A nanobody at the surface of an ASCH domain protein

We begin with a nanobody of 120 residues that has no reliably predicted way of sitting on its target, an ASCH domain-containing protein from Candidatus Bathyarchaeota. Every structure and every shift in binding we discuss is computed, and none is measured.

Here is the target: MTLIFRRQHLDMIAAGAKTATRRASRPRVKPGGVYRLRAGFFNYLPDWIRVLRVYPQRLGDMTPEDASKEGFPTLEAFRREWTDIYGAWDDDRAVWVVEFEYLGSDRKL

And here is the starting nanobody: DVQLVESGGGLVQAGGSLRLSCAASGFTLRTADMFWGRQAPGKGREWVSDIEGKSGLTYYASSVKGRFTISRDNAKNTLYLQMNNLKPEDTALYYCVKWIPDDDPDANVWGQGTQVTVSS

Predicted starting complex, target first:
């Protein structure tokens, strides 16, 4: 499995504003791995990330810095986005955090 | 409880048009990420178009851009694919999918599909 993003989140990654993502399901990416970004279900882009860390977290333990790494100005903004994706927010829900760095695009002009 | 039912497929001559429908139940379509996919006989599945949740932004595969339009009617909880200037290579089983940005296949819901056949 690779990481799939909403296209708006991909713009945040390319701009350097998003360096973490949270998933309800255990991701298969590993620290040190290099992966192509996907937009939607089948779309691979010529953009690459290096995964730095993968670890569990309770949603209720998120900090404002965690929201910033997700590309959101506040925890409330991230909570709304999470709820749109997963349907509900539960402070006790365990999620998987993937921290990464953007390596750039190999897209030709 | 989540269900997707496609309709509107059929046989059409090249250059013709069809509008596919995907009736959704068990969830609110307005905030869901949805896509249309297709599978031609003996071929792999191909992404056609998607519409992003609340934003309503739309995206298209290069092979259909300018000919197909994805849309939704939130009051009817129904997703559409307007297909114009159809070509024989558009012949496929067309299906809609509710998805989330999580690669777990069990997190996604698939319709059974509606057949589109374009005669030359």
């Amino acid at each position: 499995m690779t990481l799939i993003f909403r296209r708006q989140h991909l713009d945040m990654i390319a701009a350097g504003a998003k360096t973490a993502t949270r998933r309800a399901s255990r991701p298969r990416v590993k620290p040190g791995g290099v992966y192509r970004l996907r937009a939607g279900f089948f779309n691979y882009l010529p953009d690459w990330i290096r995964v730095l860390r993968v670890y569990p977290q309770r949603l209720g333990d998120m900090t404002p810095e965690d929201a910033s790494k997700e590309g959101f100005p506040t925890l409330e903004a991230f909570r709304r986005e999470w709820t749109d994706i997963y349907g509900a927010w539960d402070d006790d829900r365990a999620v998987w955090v993937v921290e990464f760095e953007y390596l750039g695009s190999d897209r030709k002009l | 409880d989540v269900q997707l039912v496609e309709s509107g497929g059929g046989l059409v001559q090249a250059g013709g048009s069809l509008r596919l429908s995907c009736a959704a139940s068990g969830f609110t379509l307005r905030t869901a990420d949805m896509f249309w996919g297709r599978q031609a006989p003996g071929k792999g599945r191909e992404w056609v178009s998607d519409i992003e949740g609340k934003s309503g932004l739309t995206y298209y595969a290069s092979s259909v851009k300018g000919r197909f339009t994805i849309s939704r009617d939130n009051a009817k909880n129904t997703l559409y694919l307007q297909m114009n200037n159809l070509k024989p290579e558009d012949t496929a089983l067309y299906y809609c999918v509710k998805w989330i940005p999580d690669d777990d296949p069990d997190a996604n819901v698939w319709g059974q599909g509606t057949q589109v056949t374009v005669s030359s």

Residues are numbered consecutively along each chain, without an antibody numbering scheme. Each trial changes the best nanobody so far, which we call the working design, and is compared with it.

The first trial is p.Thr31Val, in CDR1, where the unsettled starting pose leaves the threonine's partners unknown. For this binder, the change is predicted to help binding, and we keep it. The nanobody now takes a definite position, with Val31 against target Asp84 and a backbone hydrogen bond to target Arg6. Valine replaces a hydroxyl with a methyl, which may be easier to bury here.

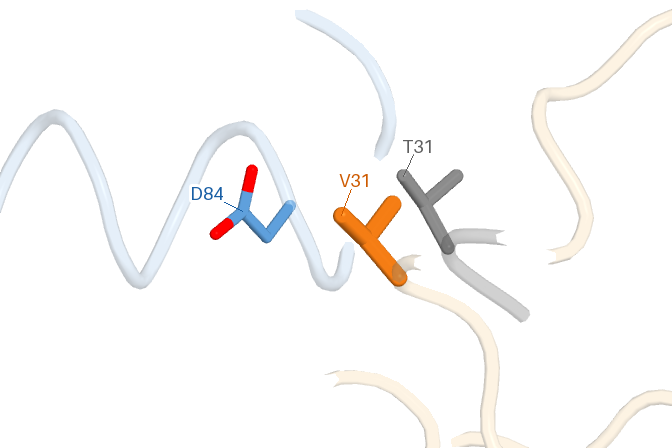
The p.Thr31Val change beside target Asp84, with the old side chain in gray, the new one in orange and the target in blue. Only one of the repeated predictions is pictured each time, with dashes for its possible hydrogen bonds; only those that persist from model to model count as bonds in the text.

Next is p.Pro101Asp, in CDR3. The proline rests against target Phe5, Arg6 and Ile85, and has a backbone hydrogen bond to target Arg23. The prediction: a much worse binder. The variant cannot be placed with confidence. Proline probably both shapes the loop and supplies a nonpolar surface, and a charged aspartate would replace neither service.

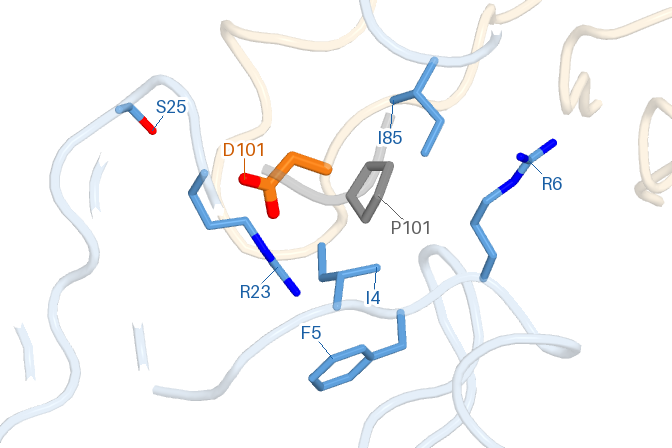
The p.Pro101Asp variant laid onto the earlier pose, among target Ile4, Phe5, Arg6, Arg23, Ser25 and Ile85.

With p.Val31Asp we return to the valine that meets target Arg6 and Asp84. This change is a large computed loss for binding. No dependable pose remains, plausibly because the new carboxylate would face the like charge of target Asp84.

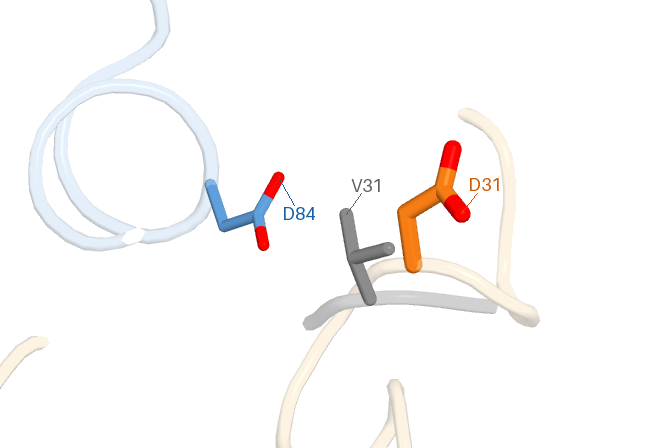
The p.Val31Asp change next to target Asp84.

Now take p.Tyr59Phe together with p.Ile100Glu. The CDR2 tyrosine lies against target Arg7, and the CDR3 isoleucine against target Ile85 and Tyr86. For this variant, the modelled interface binds far worse. Its position becomes uncertain. Putting a charge against those hydrophobic side chains looks costly, though this trial cannot separate that from losing the tyrosine's hydroxyl.

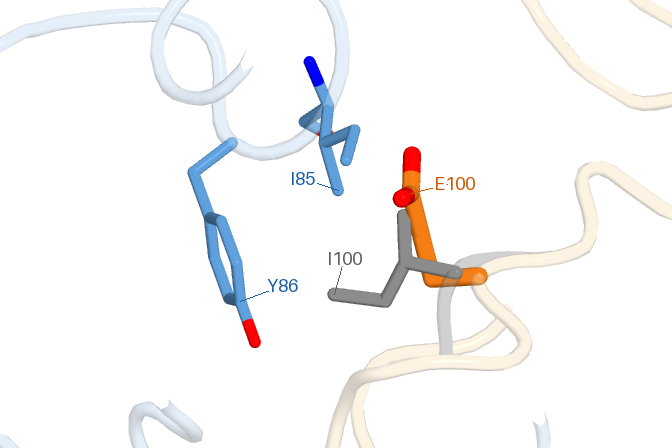
The p.Ile100Glu change, laid onto the earlier pose, beside target Ile85 and Tyr86.

Another trial pairs p.Ile100Phe with p.Asp104Met, both in CDR3. The isoleucine touches target Ile85 and Tyr86, while the aspartate touches target Ser25. One would expect this variant to bind much more weakly than the working design. No clear pose emerges. The ring may be too bulky, or the loop may need its aspartate, and we cannot tell which.

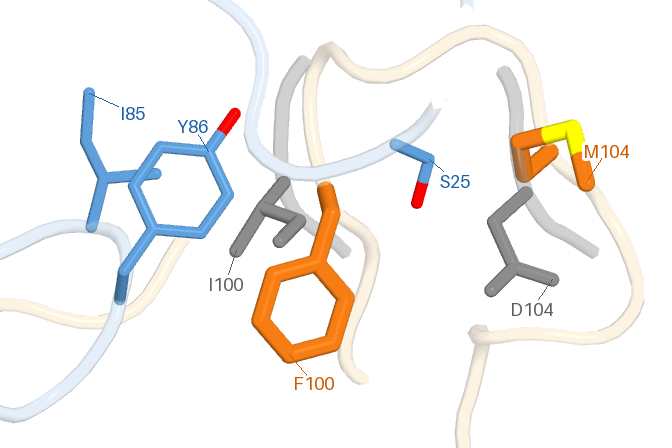
The p.Ile100Phe and p.Asp104Met changes with target Ser25, Ile85 and Tyr86.

The binder is next altered by p.Phe35Tyr and p.Tyr59Leu. Its CDR1 phenylalanine meets target Phe41 and Phe42, and its CDR2 tyrosine meets target Arg7. Its predicted grip is greatly loosened by the pair. We have no trustworthy placement to inspect. An added hydroxyl might disturb the cluster of aromatic rings, and leucine lacks a flat face to offer the arginine, so either change could be responsible.

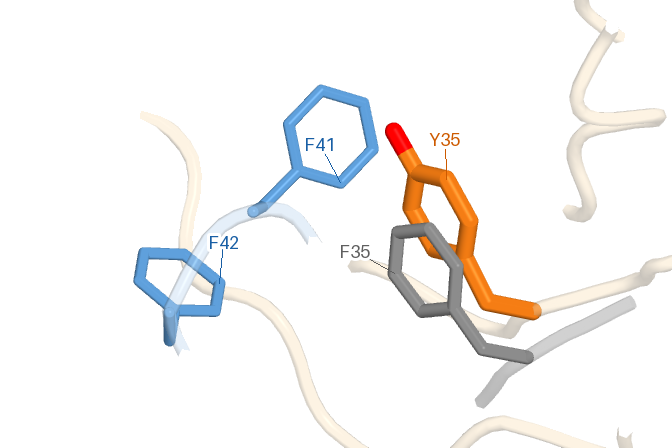
The p.Phe35Tyr change beside target Phe41 and Phe42.

Within CDR2, we now try p.Lys54Arg and p.Leu57Asn. The lysine touches target Asp84 and forms a salt bridge with it, while the leucine has no consistent partner. For this binder, the pair helps predicted binding, and both changes enter the working design. Arg54 preserves the contact and the bridge, and binder Asp103 comes to rest on target Pro27. Arginine may pair better with the carboxylate, or asparagine may better suit an exposed position, but neither is tested alone.

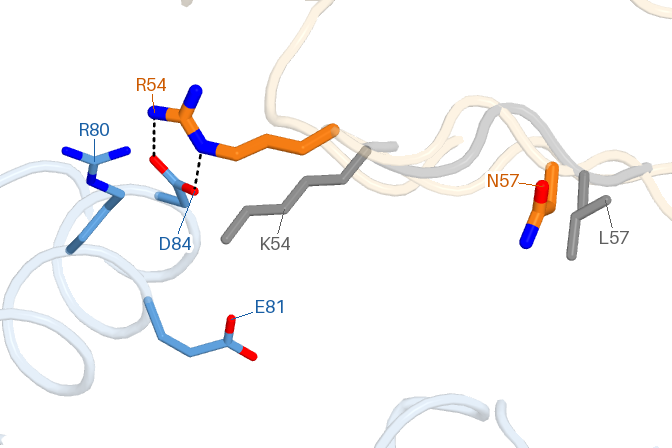
The p.Lys54Arg and p.Leu57Asn changes with target Arg80, Glu81 and Asp84.

Then comes p.Ile100Glu by itself, replacing the side chain that leans on target Ile85 and Tyr86. The computed result: a far worse binder. The nanobody again lacks a settled position, and this time the glutamate alone is enough. That supports the idea that this patch needs a nonpolar partner of suitable shape.

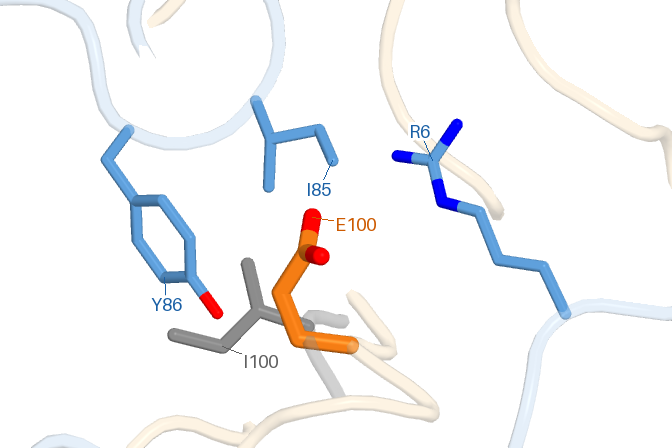
The p.Ile100Glu change near target Arg6, Ile85 and Tyr86.

Further along CDR3 are p.Asp102Ser and p.Asp103Ser. Asp102 hydrogen-bonds to the target backbone at Ala24 and Ser25 and to the side chains of target Ser25 and Tyr86, and it also lies against that tyrosine. Asp103 touches target Pro27 and bonds to the backbone of target Arg28. Together the changes are a large predicted loss for binding. Both serines merely graze target Ile4, with Ser102 also brushing target Phe41, while binder Glu52 gains contact with target Arg7. Short, neutral serines apparently cannot sustain the polar network, although we cannot divide the loss between them.

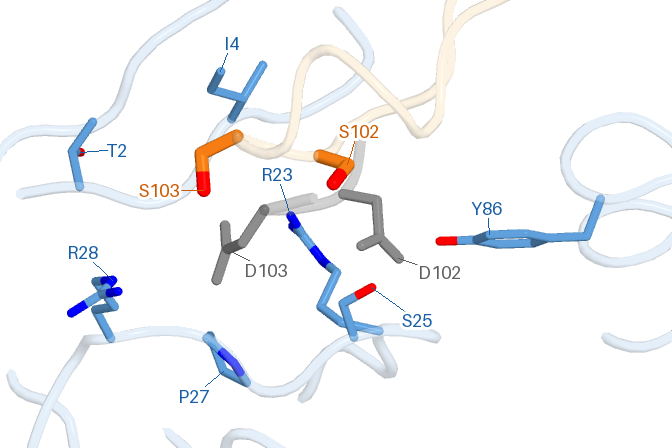
The p.Asp102Ser and p.Asp103Ser changes with target Thr2, Ile4, Arg23, Ser25, Pro27, Arg28 and Tyr86.

Back in CDR2, p.Glu52Ser replaces a glutamate that only skims target Arg7 and Gln8. For this variant, the interface is predicted to bind better, so Ser52 is carried forward. The serine hardly reaches target Arg7, but binder Trp99 gains contact with target Phe5, and the backbone bond from binder Val31 to target Arg6 shows up again. The serine's own contacts do not explain the gain; perhaps a smaller residue lets the surrounding loops settle.

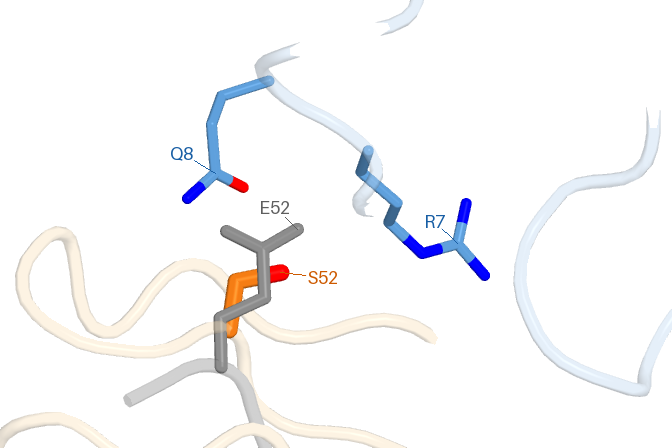
The p.Glu52Ser change near target Arg7 and Gln8.

Now consider p.Val31Ile with p.Trp99Met. The valine meets target Arg6 and Asp84, and the CDR3 tryptophan spans target Ile4, Phe5, Gly40 and Phe41. We would expect this variant to hold the target far more weakly than the working design does. Ile31 keeps the valine's contacts, but Met99 reaches only target Gly40. Binder Pro101 leaves target Phe5 and Arg6, and binder Asp50 leaves target Phe42. New contacts elsewhere, including a salt bridge from binder Arg54 to target Glu81, do not compensate. The missing ring is a plausible cause, though it is not isolated here.

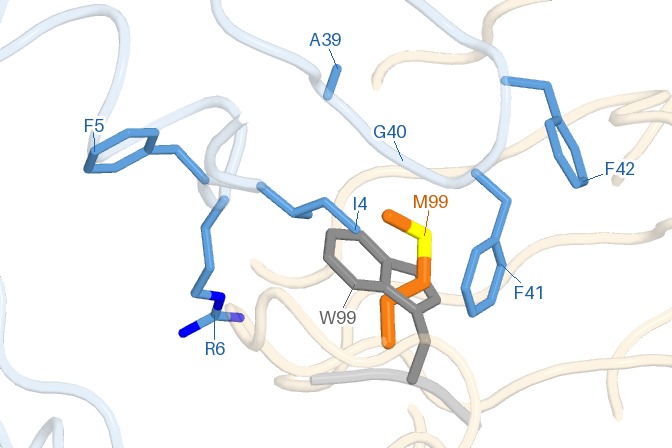
The p.Trp99Met change among target Ile4 to Arg6 and Ala39 to Phe42.

The binder is then altered in CDR3 by p.Trp99Phe and p.Asp106Glu. The tryptophan covers the patch just described, and the aspartate has no lasting target contact. The modelled grip is loosened. Phe99 touches target Ile4, Phe5, Arg6 and Gly40 but misses Phe41. Binder Phe35 and Asp50 lose target Phe42, and binder Ile100 loses target Ile85, even as new bonds form to target Arg28 and Tyr86. A smaller ring may seat the loop differently, although the glutamate could contribute too.

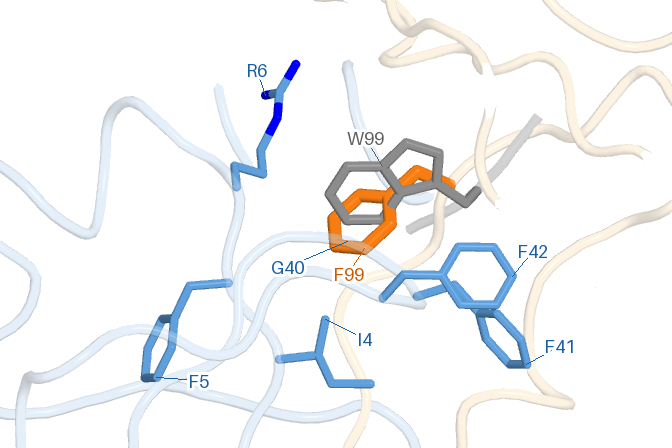
The p.Trp99Phe change among target Ile4 to Arg6 and Gly40 to Phe42.

In CDR1, p.Val31Tyr replaces the valine beside target Arg6 and Asp84. For this binder, the change is predicted to hinder binding severely. Tyr31 retains those contacts, and binder Asp103 gains a salt bridge to target Arg23. However, binder Phe35 and Asp50 part from target Phe42, and binder Asp102 no longer rests on target Tyr86. The large ring may be accommodated only by shifting the rest of the interface.

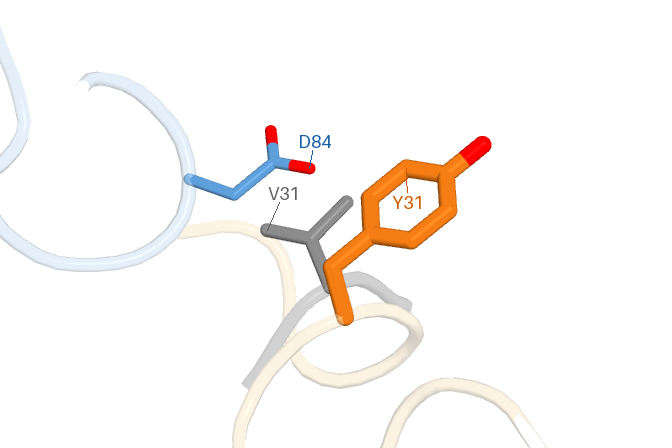
The p.Val31Tyr change beside target Asp84.

With p.Asp102Met, we replace the aspartate that hydrogen-bonds to target Ala24, Ser25 and Tyr86. The prediction: a much poorer binder. No convincing pose is found. Methionine cannot reproduce a carboxylate's hydrogen bonds, which suggests that Asp102 is an anchor on its own account.

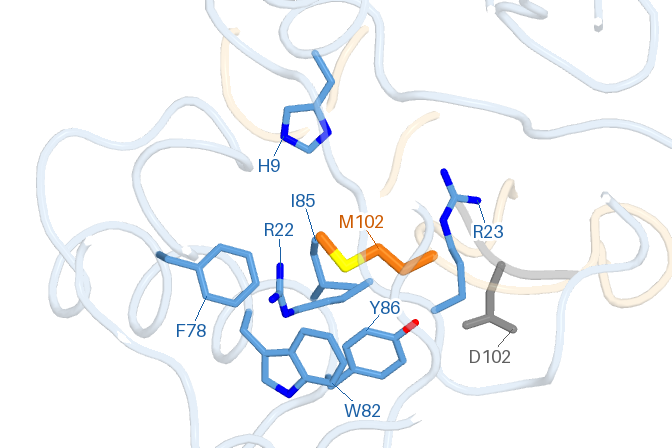
The p.Asp102Met change with target His9, Arg22, Arg23, Phe78, Trp82, Ile85 and Tyr86.

Next, p.Ile100Leu moves a branch in the side chain that meets target Ile85 and Tyr86. This is a large loss for computed binding. Leu100 still touches both, but binder Pro101 loses target Phe5 and Arg6, and binder Asp50 loses target Phe42. Being hydrophobic seems insufficient here; isoleucine's branch close to the backbone may help position the neighboring proline.

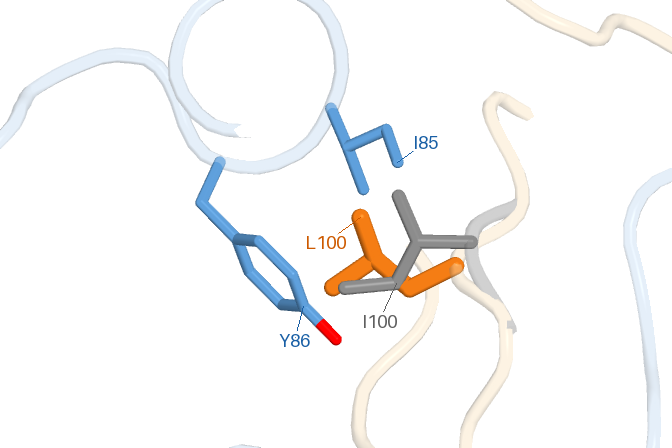
The p.Ile100Leu change against target Ile85 and Tyr86.

We turn to p.Trp99Tyr, at the tryptophan covering target Ile4, Phe5, Gly40 and Phe41. For this variant, the predicted interface binds far worse. Tyr99 keeps only target Ile4 and Gly40. Binder Asp102 loses target Tyr86 and binder Asp50 loses target Phe42, although binder Arg45 and Pro105 pick up target Phe42 and Phe41, respectively. As with methionine and phenylalanine, the replacement seems too small to span what tryptophan spans.

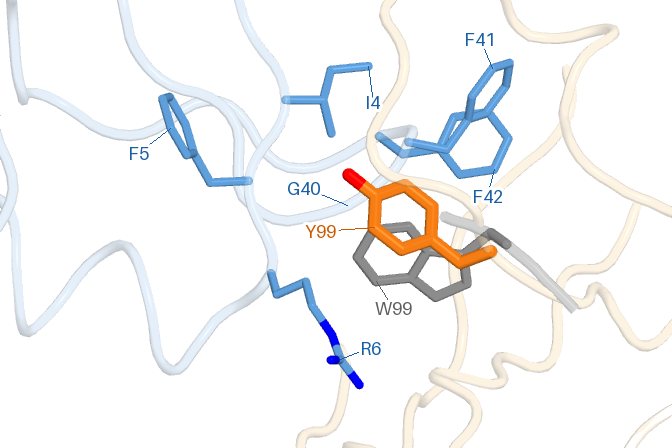
The p.Trp99Tyr change among target Ile4 to Arg6 and Gly40 to Phe42.

The best design overall therefore carries p.Thr31Val, p.Glu52Ser, p.Lys54Arg and p.Leu57Asn. It is predicted to bind far better than the start, with moderate confidence in the modelled interface.

Here is its sequence: DVQLVESGGGLVQAGGSLRLSCAASGFTLRVADMFWGRQAPGKGREWVSDISGRSGNTYYASSVKGRFTISRDNAKNTLYLQMNNLKPEDTALYYCVKWIPDDDPDANVWGQGTQVTVSS

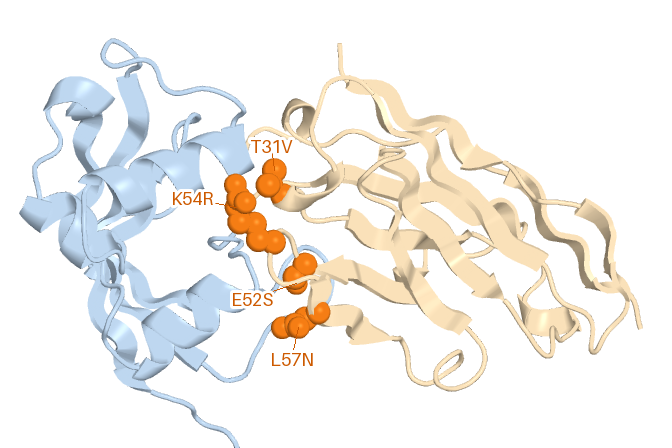
The whole final complex, with the target in pale blue, the binder in pale orange and the side chains that differ from the start as orange spheres.

So what does this target want from a binder? The predictions favor a closely fitted CDR3. Binder Trp99 lays a broad ring across target Ile4, Phe5, Gly40 and Phe41. Binder Ile100 offers a beta-branched hydrocarbon to target Ile85 and Tyr86, and binder Pro101 adds a rigid, nonpolar ring beside it. Binder Asp102 supplies a carboxylate for hydrogen bonds to target Ala24, Ser25 and Tyr86.

Around that core, they favor a compact, nonpolar valine at binder position 31, a small serine at 52, and Arg54 taken together with Asn57. In the modelled complex, binder Asp33, Asp50 and Arg54 form salt bridges with target Arg6, Arg7 and Asp84, respectively. Binder Phe35 and framework Trp47 meet target Phe42, and binder Tyr59 meets target Arg7, though none of these bridges or rings is tested alone.

The predictions argue against negative charge at binder positions 31, 100 and 101, a bulky ring at 31, a smaller side chain at 99, and removing the carboxylate at 102. Even a conservative change deserves caution, since it can keep its own contacts while costing others across the interface.